# Reading a nanobody interface on a NETI motif-containing protein

An arginine on a strand of the NETI motif-containing protein stands out at this site, because all three binding loops (CDRs) of the starting nanobody meet it. Every structure and outcome here comes from computation, with no measurement of binding.

Target sequence: MSKKNKGKNQGDKLLKKRFTVGDEETLDQCLDRMKREGYTPIRRTEQPIFRETANGPECIGRQCVLEGKLILSKGEQ

Starting nanobody: QVQLQESGGGLVQPGGSLRLSCAASGFILLYFYMYWVRQAPEKGLEWVSTIEPFEGTTYYKDSVKGRFTVSRDNAKNTLYLQMNSLKPEDAAQYYCARDNFYSRSPEPFAYRGQGTQVTVSS

Computed backbone of the complex, before any changes:
Amino acid sequence: MSKKNKGKNQGDKLLKKRFTVGDEETLDQCLDRMKREGYTPIRRTEQPIFRETANGPECIGRQCVLEGKLILSKGEQ
Amino acid sequence: QVQLQESGGGLVQPGGSLRLSCAASGFILLYFYMYWVRQAPEKGLEWVSTIEPFEGTTYYKDSVKGRFTVSRDNAKNTLYLQMNSLKPEDAAQYYCARDNFYSRSPEPFAYRGQGTQVTVSS
Repeated sequence: MSKKNKGKNQGDKLLKKRFTVGDEETLDQCLDRMKREGYTPIRRTEQPIFRETANGPECIGRQCVLEGKLILSKGEQ
Repeated sequence: QVQLQESGGGLVQPGGSLRLSCAASGFILLYFYMYWVRQAPEKGLEWVSTIEPFEGTTYYKDSVKGRFTVSRDNAKNTLYLQMNSLKPEDAAQYYCARDNFYSRSPEPFAYRGQGTQVTVSS
């Protein structure tokens, strides 16, 4: 068993999974989607989005990435 | 429904202390950037403090550093602002705010309550 990360598979699902908030999705909707897939959020990061322009790359917005941890026990909410 | 309810404001003398509370419902406070902002008469909203989701790193406007402390109680889903060594310039309506992340329309103060009034007078 690899001890490098806790993101390895457990059964037929990943123990940890990244969920990116979509362009047509709110954070609240993404959190609901995570819950429906059986994950509880444990980390939130935001990353800049760049687009190439005539003057080089420009930051045009931000992307929110949530890390989810698989819920393994009965009584999931 | 996302709801925020501030309380704990009042009248204090310079150098006094107040603890503000913000009861949150309809979302889990831990998952969001939470802010304290304030508004004095005839002024815009002024950022005061931030607490990050999860790890809870805190940030403060320079003029309140060392005097104000933001914290949260995740079991009660409640945000706090401990305000010490209050000055007349701290008098304002105080709001807690939750971010509304939407990649095309970032609104850090999109949700906030009715606010609570802090008055500082000699």

Numbering runs sequentially along each chain, without an antibody scheme. Residues belong to the nanobody unless marked as the target's.

That arginine is target Arg44. Tyr33, Pro53 and Phe54 rest against it, Tyr31 makes a backbone hydrogen bond with it, and Asp99 forms a salt bridge to it. Nearby, Phe32 covers the target's helical Leu27 and Leu31, and Arg98 pairs with target Asp28. Each mutant is built on and compared with the current lead, initially this design.

## 1. p.Phe54Tyr

What does an added hydroxyl do in CDR2? It is predicted to impair binding severely. Phe54 lies along the target strand from Pro41 to Arg44, whereas the mutant cannot be placed reliably. The hydroxyl may lack room or a hydrogen-bond partner there.

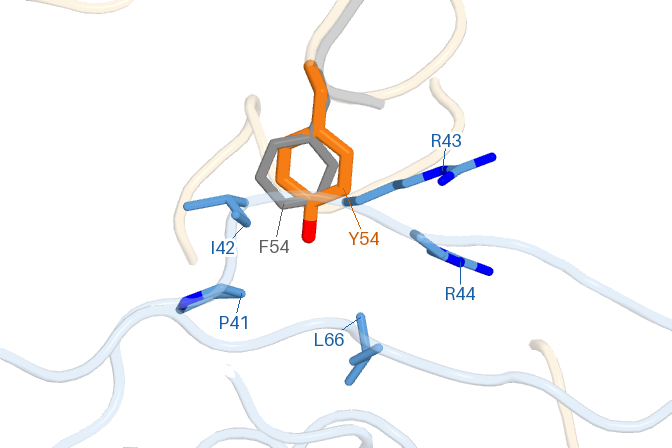
The p.Phe54Tyr mutant is overlaid on the earlier pose, with the old side chain gray, the new one orange, and target Pro41 to Arg44 and Leu66 blue. Each close-up shows one of several predicted models, with close polar atoms joined by dashes; the text follows the consensus of the predictions, so the two can differ.

## 2. p.Tyr31Asp

How does an acid fare in CDR1? Predicted affinity is far lower. Tyr31 leans on target Leu31 and Pro41, and with aspartate no dependable pose emerges. A short, charged side chain probably suits this nonpolar patch poorly.

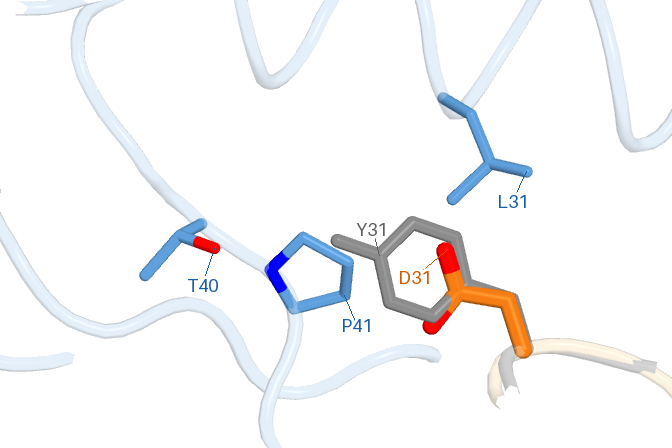
The p.Tyr31Asp mutant is overlaid on the earlier pose beside target Leu31, Thr40 and Pro41.

## 3. p.Tyr33Lys and p.Pro53Trp

What follows from lysine in CDR1 with tryptophan in CDR2? The pair is predicted to be very harmful. Both original residues touch target Arg44, and the mutant's placement is uncertain. Charge repulsion and crowding are both plausible, but their effects cannot be separated.

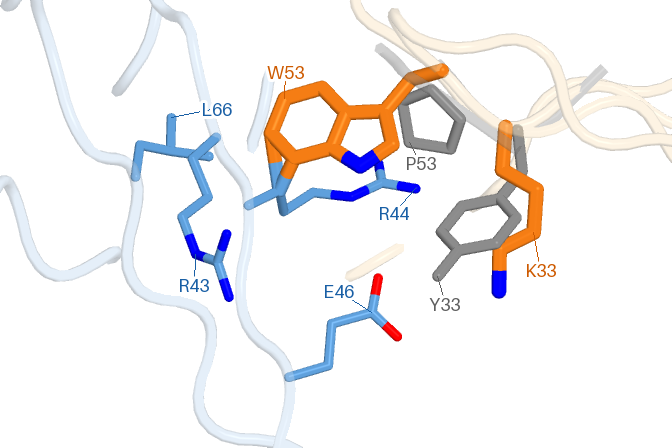
The substitutions p.Tyr33Lys and p.Pro53Trp appear with target Arg43, Arg44, Glu46 and Leu66.

## 4. p.Tyr31Val and p.Ser103His

What about valine in CDR1 with histidine in CDR3? This mutant is predicted to impair binding, and its pose is unresolved. Valine may cover target Leu31 and Pro41 less well than tyrosine. Ser103 has no consistent partner in the current lead, although histidine could still contribute to the loss.

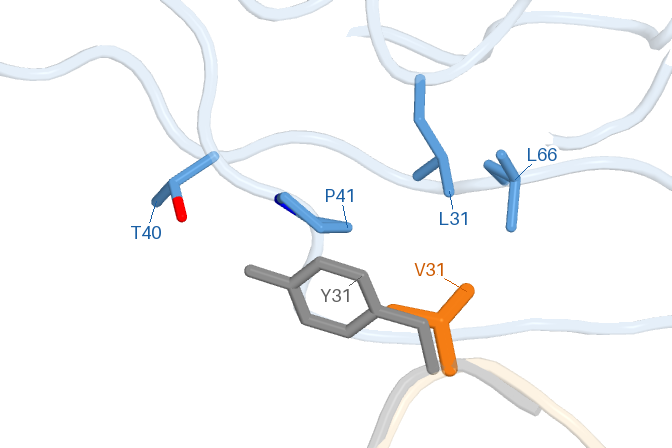
The p.Tyr31Val substitution is shown near target Leu31, Thr40, Pro41 and Leu66.

## 5. p.Arg104Val

Does removing a positive charge from CDR3 matter? Here it is predicted to be harmless, with no gain either. Arg104 only grazes target Glu24 and valine finds no lasting contact, so little seems to be at stake. The current lead stays.

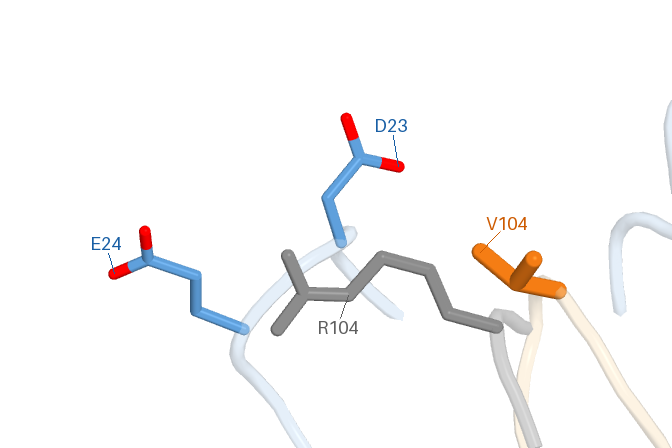
The p.Arg104Val substitution is shown beside target Asp23 and Glu24.

## 6. p.Arg104Ser

How does a small polar residue do there? Predicted affinity is essentially unchanged. Serine also lacks a regular partner, suggesting that the brush with target Glu24 contributes little in this pose. Arg104 is retained.

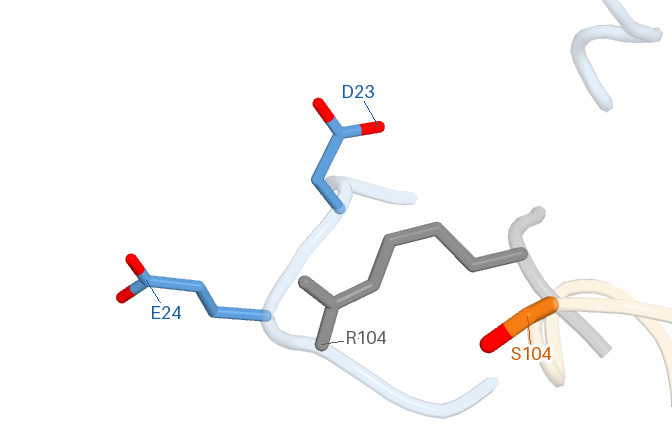
Target Asp23 and Glu24 are drawn with p.Arg104Ser.

## 7. p.Tyr31Phe and p.Asp99Trp

What if CDR1 drops a hydroxyl while CDR3 takes a tryptophan? The combination is predicted to impair binding greatly, and no trustworthy pose results. Phenylalanine still offers a ring to target Leu31 and Pro41, but tryptophan cannot replace the salt bridge to target Arg44. That makes position 99 the likelier cause, though neither substitution is tested alone.

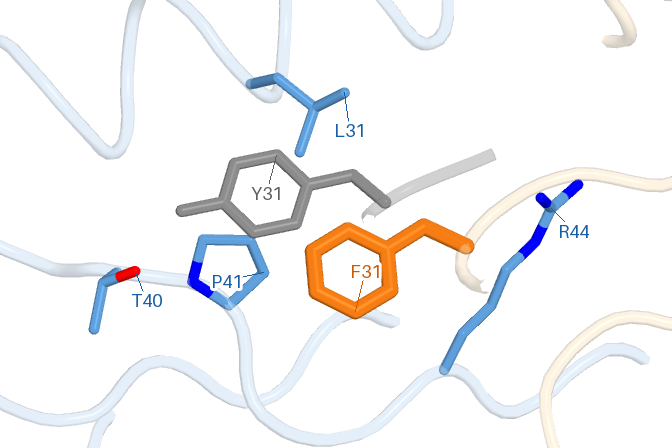
The p.Tyr31Phe substitution appears with target Leu31, Thr40, Pro41 and Arg44.

## 8. p.Asp99Glu

What does lengthening this CDR3 acid by one carbon do? It is predicted to improve binding greatly, and the mutant becomes the current lead. Glu99 keeps the salt bridge to target Arg44, while Phe32 gains contact with target Asp28. The extra reach may let the charges pair while the neighboring loop settles closer to the helix.

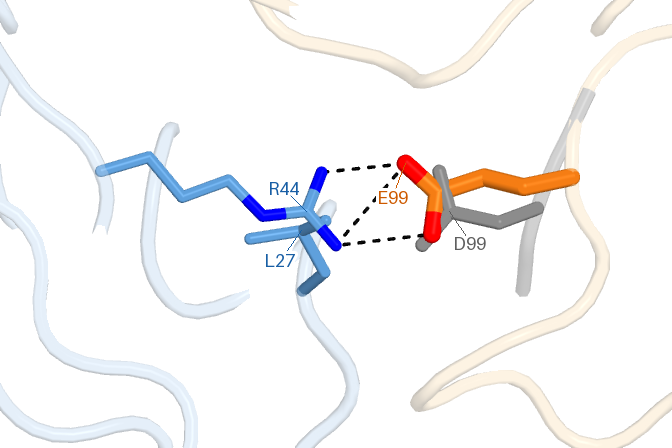
The p.Asp99Glu substitution is shown with target Leu27 and Arg44.

## 9. p.Phe54Tyr

How does tyrosine at position 54 fare with Glu99 present? Predicted affinity is again much lower. The packing along target Pro41 to Arg44 gives way to an uncertain placement. The same result in two backgrounds suggests that this spot favors a ring without a polar tip.

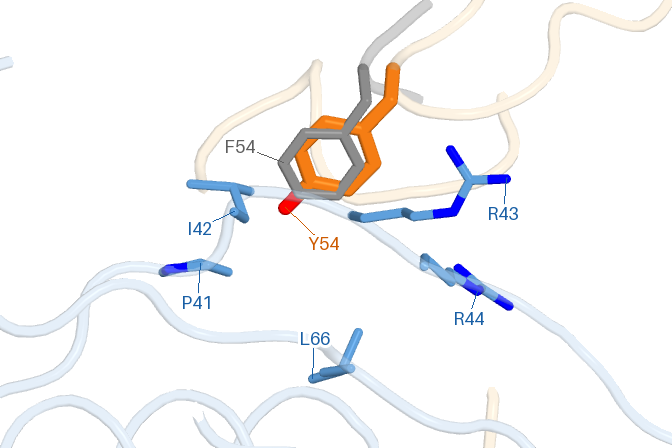
Target Pro41 to Arg44 and Leu66 are drawn around p.Phe54Tyr.

## 10. p.Tyr102Lys

What happens when lysine replaces this CDR3 ring? The substitution is predicted to be helpful and is carried forward. Tyr102 touches target Leu27, Glu46, Gln63 and Cys64, hydrogen bonding to that glutamate and, backbone to backbone, to that leucine. Lys102 simply rests on target Thr26.

The pose shifts, however, and Phe101 takes over the backbone bond to target Leu27 and reaches target Val21. This rearrangement may explain the gain, even though it brings Glu99 near the like-charged target Glu46.

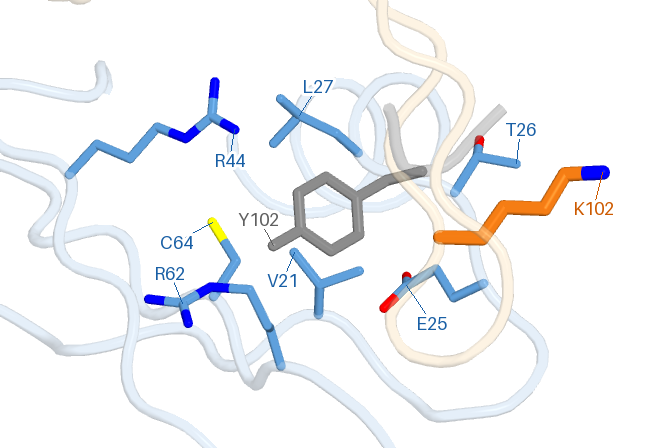
The p.Tyr102Lys substitution appears with target residues including Val21, Thr26, Leu27 and Cys64.

## 11. p.Ser103Gly

What comes of removing the next side chain? The change is predicted to be neutral, so the current lead keeps serine. Its hydrogen bonds to target Asp23 and the target Arg62 backbone give way to a glycine backbone bond with target Glu25. Arg104 picks up the bond to target Arg62 and moves from target Ile60 to Ile49, while Phe101 leaves target Val21. Gains and losses appear to cancel.

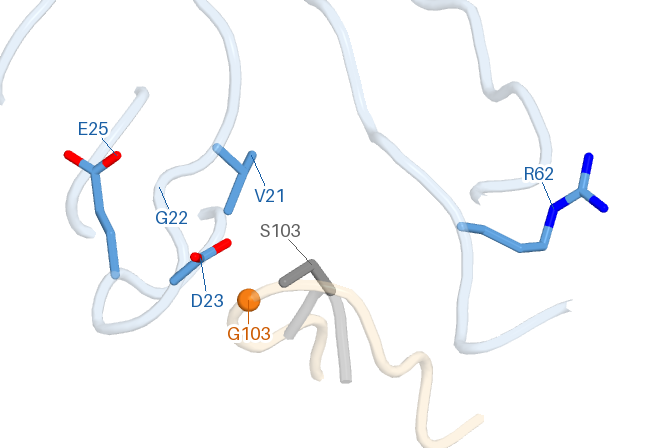
The p.Ser103Gly substitution is shown with target Val21, Gly22, Asp23, Glu25 and Arg62.

## 12. p.Phe101Leu

How does leucine compare with the ring at position 101? It is predicted to be very harmful. Phe101 nestles among target Val21, Leu27, Arg62 and Cys64. Leucine keeps the backbone bond to target Leu27 but packs only against the cysteine, probably because it fills less space. Ser103 and Arg104 also lose their respective contacts with target Asp23 and Ile60.

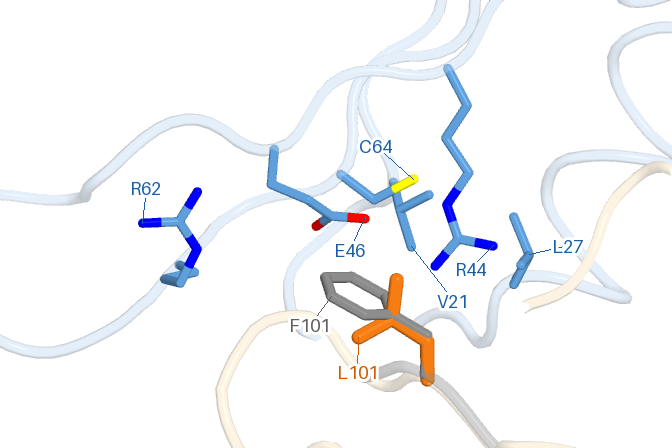
The p.Phe101Leu substitution appears among target residues including Val21, Leu27, Arg62 and Cys64.

## 13. p.Tyr33Ile and p.Phe101Leu

What if rings in both CDR1 and CDR3 become aliphatic? Predicted affinity is far lower. The mutant gives up the ring on target Arg44 and the one beside target Leu27 and Cys64, and it has no reliable pose. Since Leu101 alone is already costly, the effect of Ile33 remains unknown.

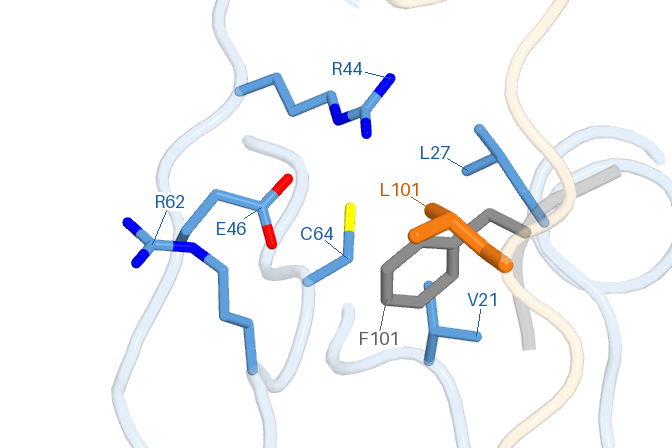
Target residues including Leu27, Arg44, Arg62 and Cys64 are drawn with p.Phe101Leu.

## 14. p.Glu99Asp and p.Arg104Tyr

How does CDR3 respond to a shorter acid and a new ring? Together they are predicted to impair binding sharply. Asp99 still pairs with target Arg44, but Tyr104 loses the arginine's salt bridge to target Asp23 and its contact with target Ile60. Phe32 leaves target Asp28, Lys102 leaves target Thr26, and Phe101 loses its backbone bond while gaining contact with target Glu46 and Gln63. Either substitution could contribute.

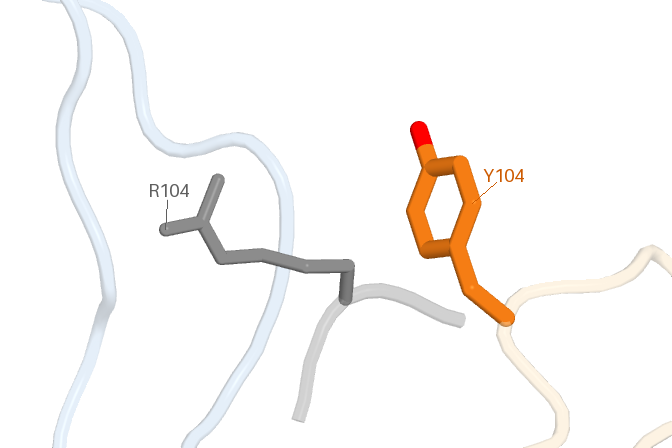
The p.Arg104Tyr substitution is shown with the old binder overlaid on the new pose and no target residue near enough to draw.

## 15. p.Tyr31Ser

What does a small hydroxyl-bearing residue do at position 31? Predicted affinity is much lower. Serine preserves the backbone hydrogen bond to target Arg44 but loses the packing on target Leu31 and Pro41, and CDR3 contacts with target Asp23 and Ile60 also disappear. As with aspartate and valine, the missing ring is a likely explanation.

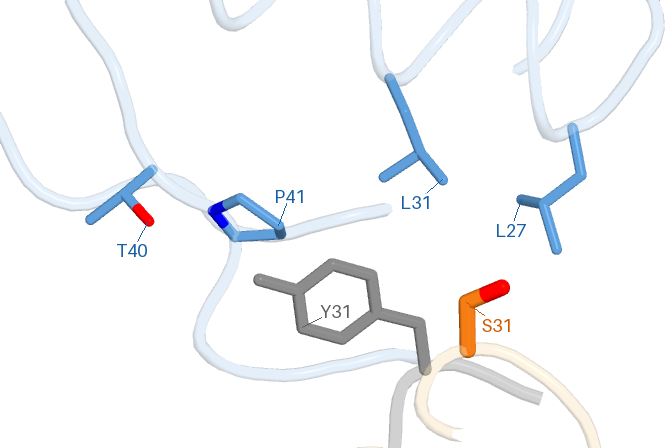
The p.Tyr31Ser substitution appears with target Leu27, Leu31, Thr40 and Pro41.

## 16. p.Ser103Gly and p.Pro106Arg

What happens when glycine comes with an arginine farther along CDR3? The pair is predicted to improve binding, and both enter the current lead. Pro106 has no stable contact, whereas Arg106 forms a salt bridge with target Glu46, despite lying near the positive target Arg44 and Arg62. Gly103 repeats the contact exchange of mutant 11. Because that was neutral alone, the gain probably comes from Arg106, at least alongside glycine.

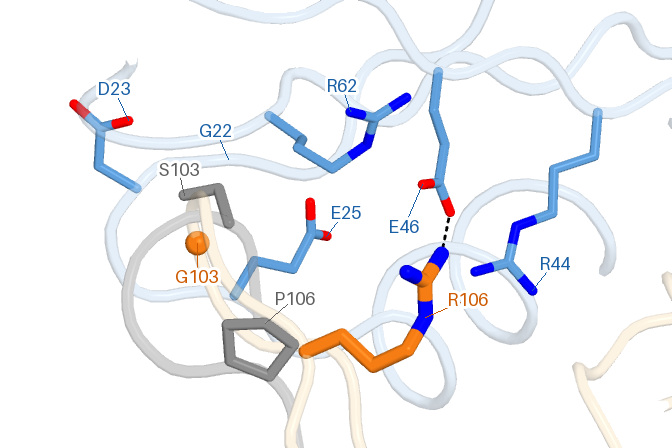
The substitutions p.Ser103Gly and p.Pro106Arg appear with target residues including Glu25, Arg44, Glu46 and Arg62.

## 17. p.Arg104Asp

What does reversing the charge at position 104 do? It is predicted to be very harmful. Arg104 pairs with target Asp23, touches target Ile49 and bonds to the target Arg62 backbone. Aspartate keeps none of these, and Phe101 and Lys102 rearrange, losing the backbone bond to target Leu27. Unlike in mutants 5 and 6, the arginine now has a salt bridge to lose, and the target's acidic loop may also repel aspartate.

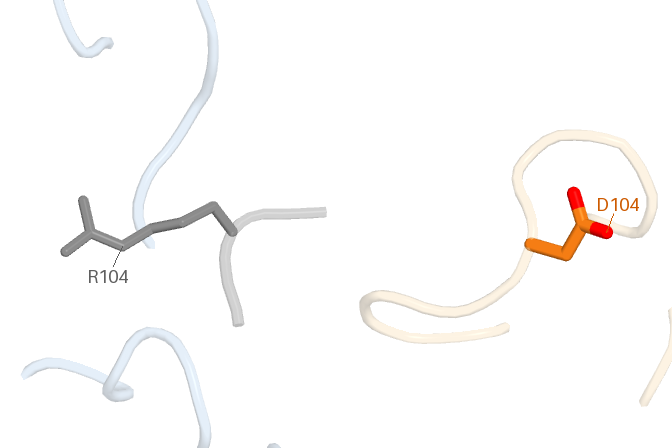
The old binder is overlaid on the new pose for p.Arg104Asp, with no target residue within drawing range.

## The final design and what the target favors

Mutant 16 is the best overall, carrying p.Asp99Glu, p.Tyr102Lys, p.Ser103Gly and p.Pro106Arg. Its predicted affinity is far higher than the starting design's, and its interface is modelled with confidence.

Final nanobody: QVQLQESGGGLVQPGGSLRLSCAASGFILLYFYMYWVRQAPEKGLEWVSTIEPFEGTTYYKDSVKGRFTVSRDNAKNTLYLQMNSLKPEDAAQYYCARENFKGRSREPFAYRGQGTQVTVSS

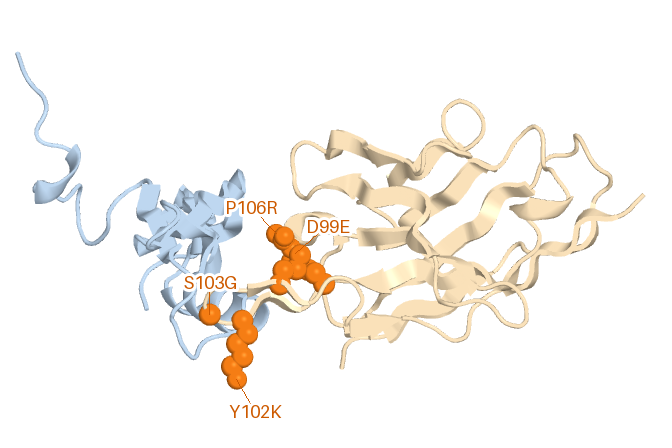
The final complex shows the target in pale blue and the binder in pale orange, with side chains that differ from the start as orange spheres.

The predictions favor aromatic rings at three places: Tyr31 on target Leu31 and Pro41, Phe54 along the target strand ending the stretch from Pro41 to Arg44, and Phe101 among target Leu27, Arg62 and Cys64. Phe32, Tyr33, Pro53 and Arg98 also line the interface, though none is tested alone.

Around those rings, they favor long charged side chains, with Glu99 reaching target Arg44, Arg104 reaching target Asp23 once the pose has shifted, and Arg106 reaching target Glu46. Lysine is preferred to tyrosine at 102, and serine and glycine perform similarly at 103.

They argue against small residues at 31, a hydroxyl on the ring at 54, a shorter acid at 99, leucine at 101 and a negative charge at 104.